Changing a minibinder against an archaeal ASCH domain protein

The target is an ASCH domain-containing protein from a Euryarchaeota archaeon.

Target sequence: MPRKRKTVKYIMLKRELWPLVKKGIKKITIRRSVRFSEGEEVLIHAGGKIVGRARITNIYRKKMKSIGAEEAEKEGIPLPRLKKMLENTYGRNPEQELTVVEFELVEVFDPPLDPEKKYYGDKSPQEIAEEALKKGMVKDPFEREVLKKLAEGKSIREIAFELGGLEKRKIIRRIVRKYGECLSATS

Starting binder sequence: QEIDFDVSDPDEAFEKLEDYLKENGVSMEELEKKAGEDYIYLLVDEIMNGVFSEESLERAKEILQ

The predicted pose of the binder on its target:
Amino acid sequence: MPRKRKTVKYIMLKRELWPLVKKGIKKITIRRSVRFSEGEEVLIHAGGKIVGRARITNIYRKKMKSIGAEEAEKEGIPLPRLKKMLENTYGRNPEQELTVVEFELVEVFDPPLDPEKKYYGDKSPQEIAEEALKKGMVKDPFEREVLKKLAEGKSIREIAFELGGLEKRKIIRRIVRKYGECLSATS
Amino acid sequence: QEIDFDVSDPDEAFEKLEDYLKENGVSMEELEKKAGEDYIYLLVDEIMNGVFSEESLERAKEILQ
């Protein structure tokens, strides 16, 4: 891979877990394995957006059966619920080792950064949708529905799921690019 | 056992994950239906951190059975 390198590492969160991290309630994530180092800064990705930056403060391993009240407190959920979630994710083998990653939030991006913005110039899909709808340039009912959802703040991935699957991302990106180009032509 | 997808961001990882799963007989759509969107996020997380492996694929197949 001589021309392309990973330069940034991520903690990928469910959308609903990001508020817990912001409040300082959720302070760990539990994975099968990681390549993080203590002191390393990583980006936090939630709900299709880059929402913050965290510093890794501790990394340790435990067997599934040994995950206990300390981890539940740092996850911000009851231990039985945590164990059920981990078993559903990684299987029920009590002897499998999991990695506990402790982190602290060091920066919140407000508004969140939209990783799709780099494909459409200086405007995000949400900004493009808002402007195109405001200017009344969206005539197609399907395109209008998609743009309304983008204007509401939904990610392209979320909308693709609602439309029947992730393959729909190409259609959504085409719509965003179309109206992004239309907006550039009128400025 | 670890599989390097050579990606620079999560959206690229999603696309390459789908292709890889398909090559190995796993529909990402069916996996999402059975395991939820959150499991797909976990697999992308593993890819972005360089720890996606044959065990990750095996677990995905197990979930679909």
């Amino acid at each position: 891979m001589p021309r392309k390198r990973k330069t940034v590492k991520y903690i990928m969160l469910k959308r609903e877990l990001w508020p817990l991290v912001k409040k300082g309630i959720k302070k760990i994530t539990i994975r099968r394995s990681v390549r993080f180092s203590e002191g390393e800064e990583v980006l936090i990705h939630a709900g299709g957006k880059i929402v913050g930056r965290a510093r890794i403060t501790n990394i340790y391993r435990k067997k599934m059966k040994s995950i206990g009240a300390e981890e539940a407190e740092k996850e911000g959920i009851p231990l039985p619920r945590l164990k059920k979630m981990l078993e559903n994710t990684y299987g029920r083998n009590p002897e499998q080792e999991l990695t506990v990653v402790e982190f602290e939030l060091v920066e919140v991006f407000d508004p969140p950064l939209d990783p799709e913005k780099k494909y459409y110039g200086d405007k995000s899909p949400q900004e493009i949708a808002e402007e195109a709808l405001k200017k009344g340039m969206v005539k197609d009912p399907f395109e209008r529905e998609v743009l309304k959802k983008l204007a509401e703040g939904k990610s392209i991935r979320e909308i693709a799921f609602e439309l029947g699957g992730l393959e729909k991302r190409k259609i959504i990106r085409r719509i965003v690019r179309k109206y992004g180009e239309c907006l550039s032509a009128t400025s | 056992q670890e599989i390097d997808f050579d990606v620079s961001d999560p959206d690229e990882a999603f696309e390459k994950l789908e292709d890889y799963l398909k090559e190995n007989g796993v529909s990402m759509e069916e996996l999402e239906k059975k395991a939820g969107e959150d499991y797909i996020y976990l697999l992308v997380d593993e890819i972005m951190n360089g720890v996606f492996s044959e065990e990750s694929l095996e677990r995905a197949k197990e979930i679909l059975q």

All structures and effects on binding described here come from computation, and none has been measured.

The first variant changes binder Glu12 to Lys and Asn49 to Ser, and is predicted to weaken binding. Asn49 hydrogen-bonds to the backbone of target Tyr10. The shorter serine loses that bond, although it stays against target Phe36 and adds contacts with Val34 and Arg35. Lys12 only grazes target Tyr119. Binder Asp45 also loses its bond to the backbone of target Met12, so a looser hold on this strand may be the cost. The starting sequence remains the working design.

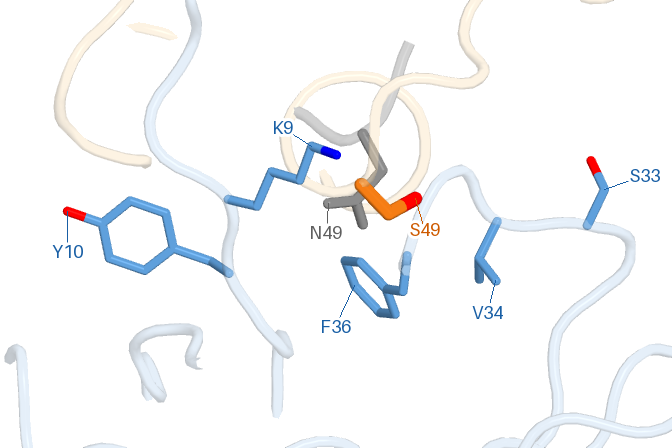
Asn49 to Ser near target Tyr10, Val34 and Phe36, with the old side chain in gray, the new one in orange and target residues in blue. In every panel, a dashed line is a polar contact in that particular model; the discussion ignores those that don't recur across predictions.

Changing Asp45 to Tyr together with Val51 to Met is predicted to be damaging. Asp45, in the binder's third helix, forms a salt bridge with target Arg31 and accepts a hydrogen bond from the backbone of Met12. Tyrosine lies against both and reaches Phe36, but makes neither polar interaction. Met51 touches the same target loop as valine, Ser33 to Arg35. The lost acid is the likelier cause, though it is not tested alone, and both changes are dropped.

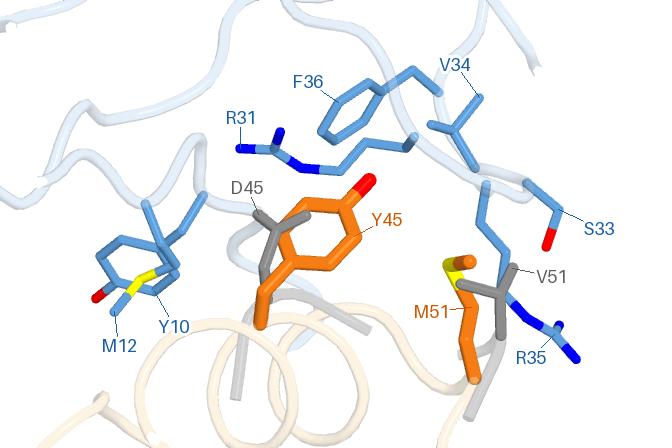
Asp45 to Tyr and Val51 to Met, with target Met12, Arg31 and Ser33 to Phe36.

Leu42 to Ile, also in the third helix, is predicted to be tolerated, with little effect either way. Leucine rests on target Arg31, Thr89 and Tyr90, and its equally hydrophobic isomer keeps the latter two. Binder Asp38 loses a salt bridge to target Lys14 at no evident cost. The working design keeps leucine.

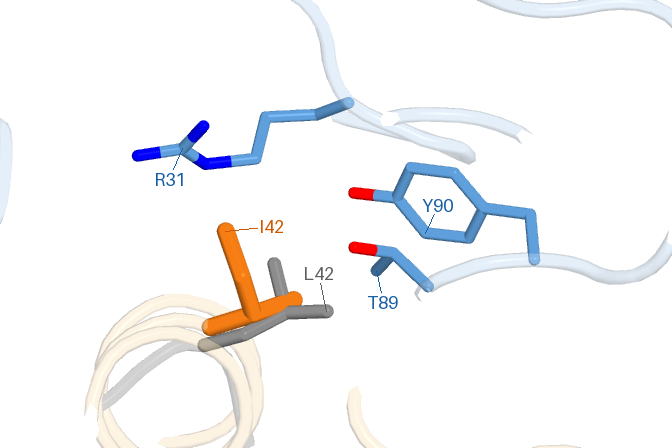
Leu42 to Ile beside target Arg31, Thr89 and Tyr90.

A variant with Glu2 to Asp and Val51 to Phe is predicted to weaken binding greatly. In the working design, these two loop residues meet target Arg35, Glu2 through a salt bridge and Val51 through close contact. A shorter acid might fall short and a phenyl ring might crowd the site, but the variant gives no reliable model of the complex to check either idea. Neither change is kept.

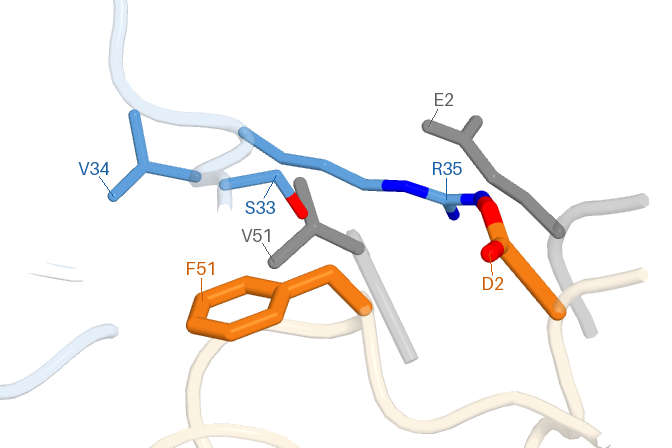
Val51 to Phe and Glu2 to Asp, with target Ser33, Val34 and Arg35.

Ser56 to Trp, in the fourth helix, is predicted to be damaging and is set aside. The small serine hydrogen-bonds to target Arg32. Tryptophan removes the hydroxyl and probably needs more room than is available, although the binder's placement is too uncertain to show its contacts.

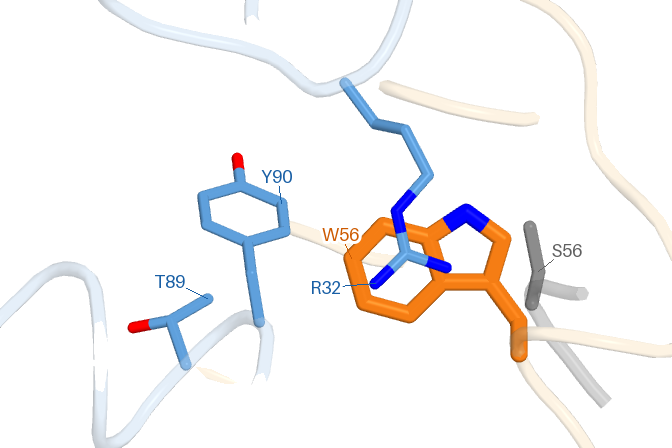
Ser56 to Trp near target Arg32, Thr89 and Tyr90.

Pairing Tyr39 to Phe with Leu42 to Ile is predicted to strengthen binding. Both third-helix positions keep their target partners: Thr89 for Phe39, and Arg31, Thr89 and Tyr90 for Ile42. Elsewhere, binder Phe14 gains contact with target Met12 and Glu55 with target Arg32, while binder Tyr41 trades target Arg157 for Leu13. Since Ile42 alone made little difference, removing the hydroxyl at 39 probably contributes, alone or in concert with it, perhaps by letting the helix settle differently. Both changes enter the working design.

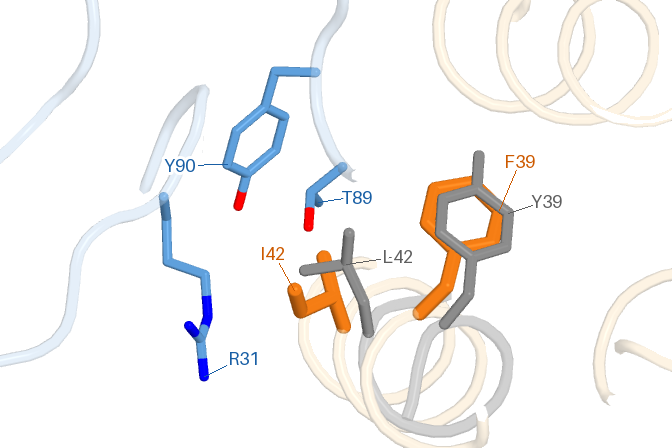
Tyr39 to Phe and Leu42 to Ile, with target Arg31, Thr89 and Tyr90.

Binding is predicted to weaken when Phe14 becomes Arg and Glu46 becomes Asp. From the first helix, Phe14 lies against target Met12 and Arg157, while an arginine there, carrying the same charge as Arg157, finds no lasting partner. Asp46, one carbon shorter than glutamate, loses the salt bridge to target Arg32. Either loss could account for the result, and the working design is unchanged.

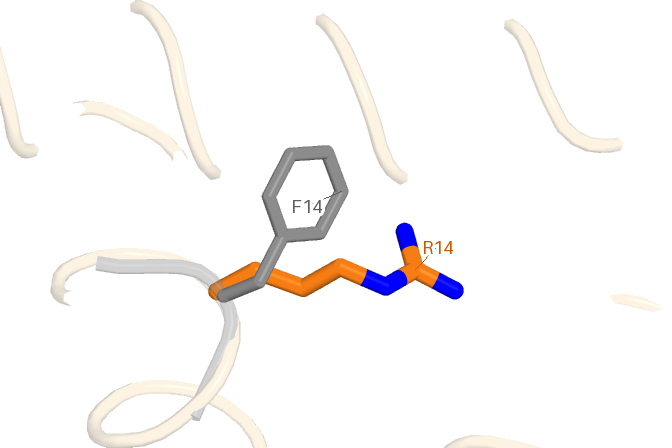
Phe14 to Arg, with the previous binder overlaid on the new pose and no target residue near enough to be drawn.

Ile42 to Glu with Glu55 to Arg is predicted to be severely damaging. The first change puts a charge where a hydrophobic side chain met target Arg31, Thr89 and Tyr90. The second replaces the fourth-helix salt-bridge partner of target Arg32 with a residue that should repel it. No dependable bound arrangement emerges, so these explanations rest on chemistry alone. The variant is discarded.

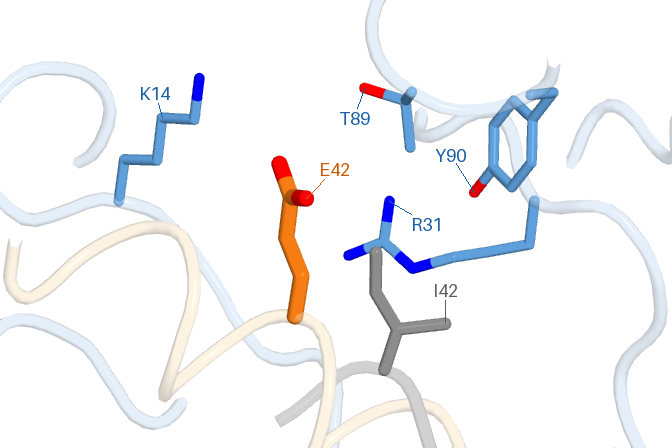
Ile42 to Glu among target Lys14, Arg31, Thr89 and Tyr90.

Two swaps between acids, Glu29 to Asp and Asp45 to Glu, are predicted to strengthen binding greatly. In the second helix, Glu29 merely sat near the like charge of target Glu167. Asp29 still does, but also nestles against Gly165 and Leu166 and hydrogen-bonds to the Leu166 backbone. Glu45 retains the bonds to target Arg31 and Met12, and its longer side chain also touches Ile11. Binder Ile42 loses contact with target Thr89 and Tyr90. Each acid seems to fit its site better, though their shares of the gain cannot be separated. Both are carried forward.

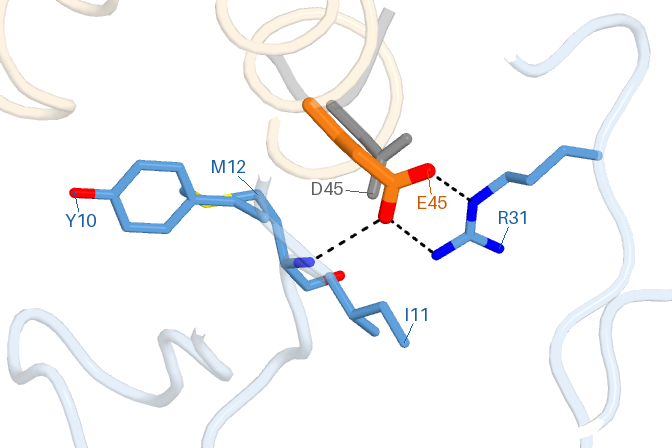
Asp45 to Glu beside target Ile11, Met12 and Arg31.

Met28 to Gln, in the second helix, is predicted to leave binding essentially unchanged. Both side chains lean on target Leu166, which suggests that this contact can be made by a polar residue of similar length. Methionine stays.

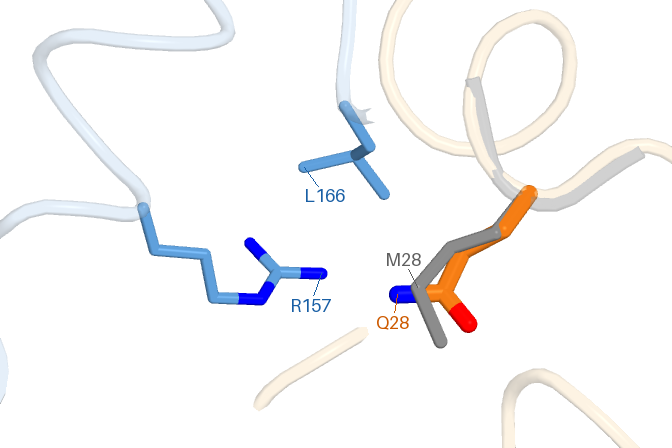
Met28 to Gln near target Arg157 and Leu166.

The combination of Tyr41 to Phe and Arg59 to Thr is predicted to weaken binding sharply. In the third helix, Phe41 keeps contact with target Leu13 and Lys14 but loses Met12. In the fourth, Arg59 had hydrogen-bonded to the backbone of target Asn88 and Thr89 and rested on Tyr90. The short threonine gives up all of this for a hydrogen bond to target Arg32. That looks like the larger loss, but Phe41 may share the blame, and neither is kept.

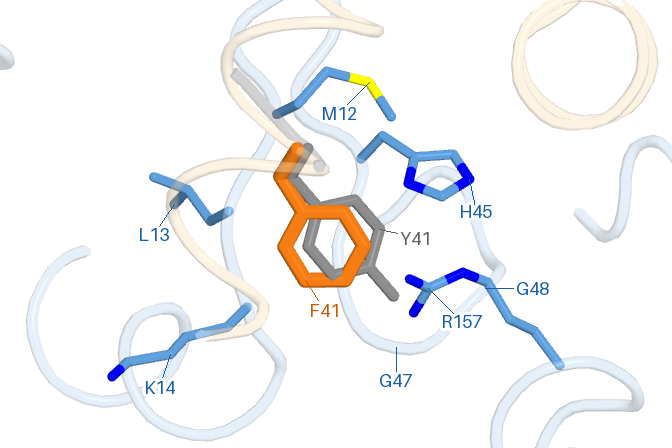
Tyr41 to Phe, with target Met12, Leu13, Lys14 and Arg157.

On its own, Arg59 to Tyr is predicted to be damaging. Tyrosine is well supplied with contacts: it lies against target Arg32 and Tyr90 and hydrogen-bonds to the backbone of Tyr90 and Gly91. It does not replace the bonds to Asn88 and Thr89, however. Arginine's positive charge and multiple hydrogen-bond donors probably suit the backbone carbonyls at the end of this target helix better, which would fit the threonine variant too. Arg59 is retained.

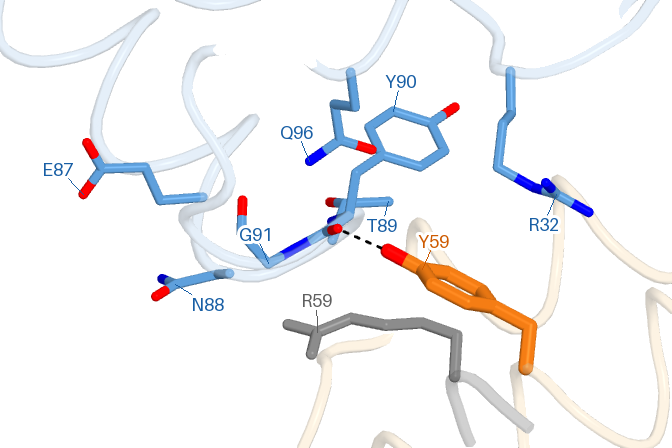
Arg59 to Tyr, with target Arg32 and Glu87 to Gly91.

Changing Asp9 to Tyr while returning Glu45 to Asp is predicted to be highly damaging. The loop residue Asp9 has no steady partner in the working design, whereas Tyr9 touches target Lys118 and Tyr119. Asp45 keeps its bonds to target Arg31 and Met12 but no longer reaches Ile11. Farther away, binder Met28 loses target Leu166, and Asp29 loses its backbone hydrogen bond there. This fits the idea that Glu45 helps position the whole binder, although Tyr9 could also cause the shift. Both changes are rejected.

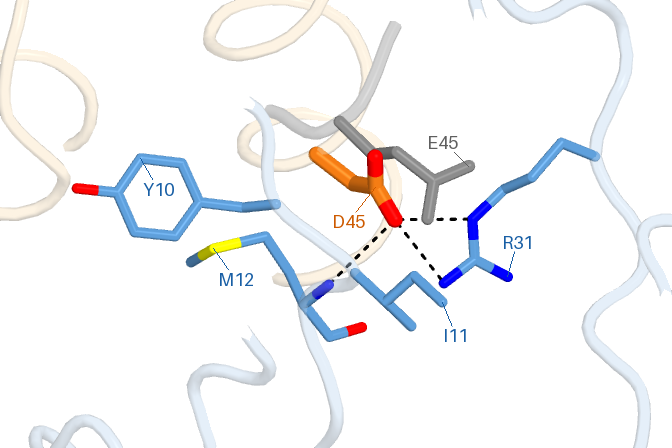
Glu45 to Asp beside target Ile11, Met12 and Arg31.

Asp11 to Ser, in the first helix, is predicted to be advantageous. Aspartate hydrogen-bonds to the backbone of target Glu116, but in doing so brings two negative charges together. Serine keeps the contact with target Pro115 and hydrogen-bonds to Glu116 without that repulsion, which probably explains the gain. Binder Asp9 also comes to touch Pro115. Ser11 joins the working design.

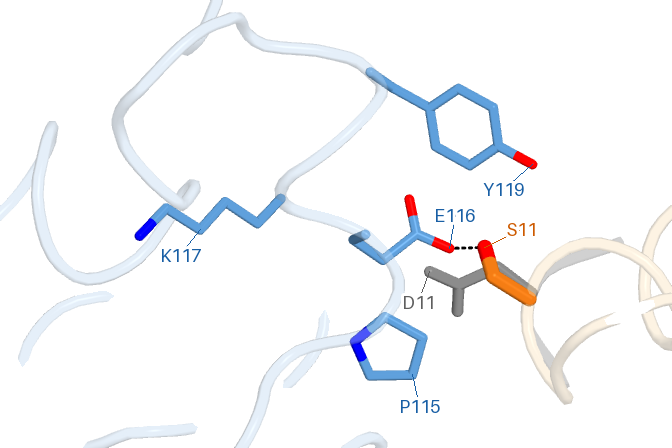
Asp11 to Ser next to target Pro115 and Glu116.

With Phe5 to Gln and Glu15 to Leu, binding is predicted to weaken. Gln5, in the opening loop, gains a backbone hydrogen bond to target Lys6 where phenylalanine had no stable contact. Leu15, in the first helix, cannot make glutamate's salt bridge to target Arg173 and finds no substitute. The bridge from binder Glu2 to target Arg35 also disappears. The lost charge pairs are a plausible cause, and neither change is adopted.

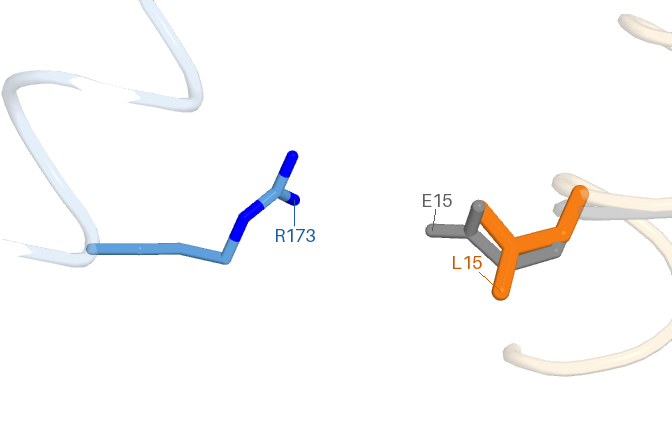
Glu15 to Leu near target Arg173.

The best design overall carries Asp11 to Ser, Glu29 to Asp, Tyr39 to Phe, Leu42 to Ile and Asp45 to Glu. Its interface is modelled with confidence, and it is predicted to bind much more strongly than the starting binder.

Final binder sequence: QEIDFDVSDPSEAFEKLEDYLKENGVSMDELEKKAGEDFIYILVEEIMNGVFSEESLERAKEILQ

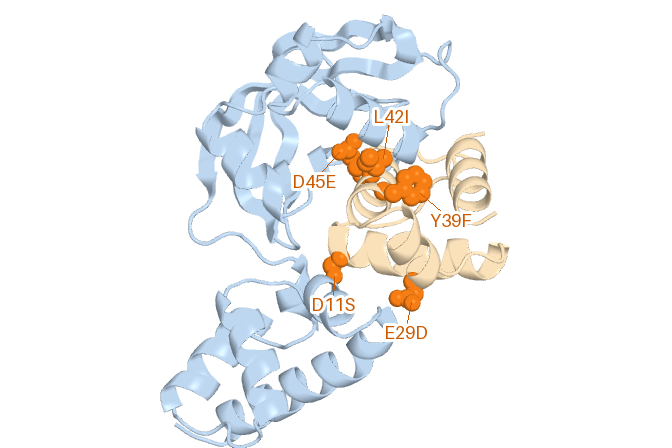
The final complex, with the target in pale blue, the binder in pale orange and side chains that differ from the start as orange spheres.

For this target, the predictions favor a third helix laid along target Tyr10 to Lys14, with binder Glu45 bonding to both Arg31 and the Met12 backbone. Around it they favor Phe39, Tyr41, leucine or isoleucine at 42, and Asn49. At the edges, they favor binder Arg59 against the target backbone at Asn88 and Thr89, a small neutral hydroxyl at 11 beside target Glu116, Phe14 against target Met12 and Arg157, and a short acid at 29 by target Leu166. Position 28 accepts methionine or glutamine.

The target's arginines appear to call for acids: binder Glu2 for Arg35, Glu15 for Arg173, and Glu46 and Glu55 for Arg32. The predictions argue against shortening or removing these acids, putting a charge at 14 or 42, or placing large rings at 45, 51, 56 or 59. Most of these preferences come from paired changes and are tentative, with the most direct support for Ser11, Ser56 and Arg59.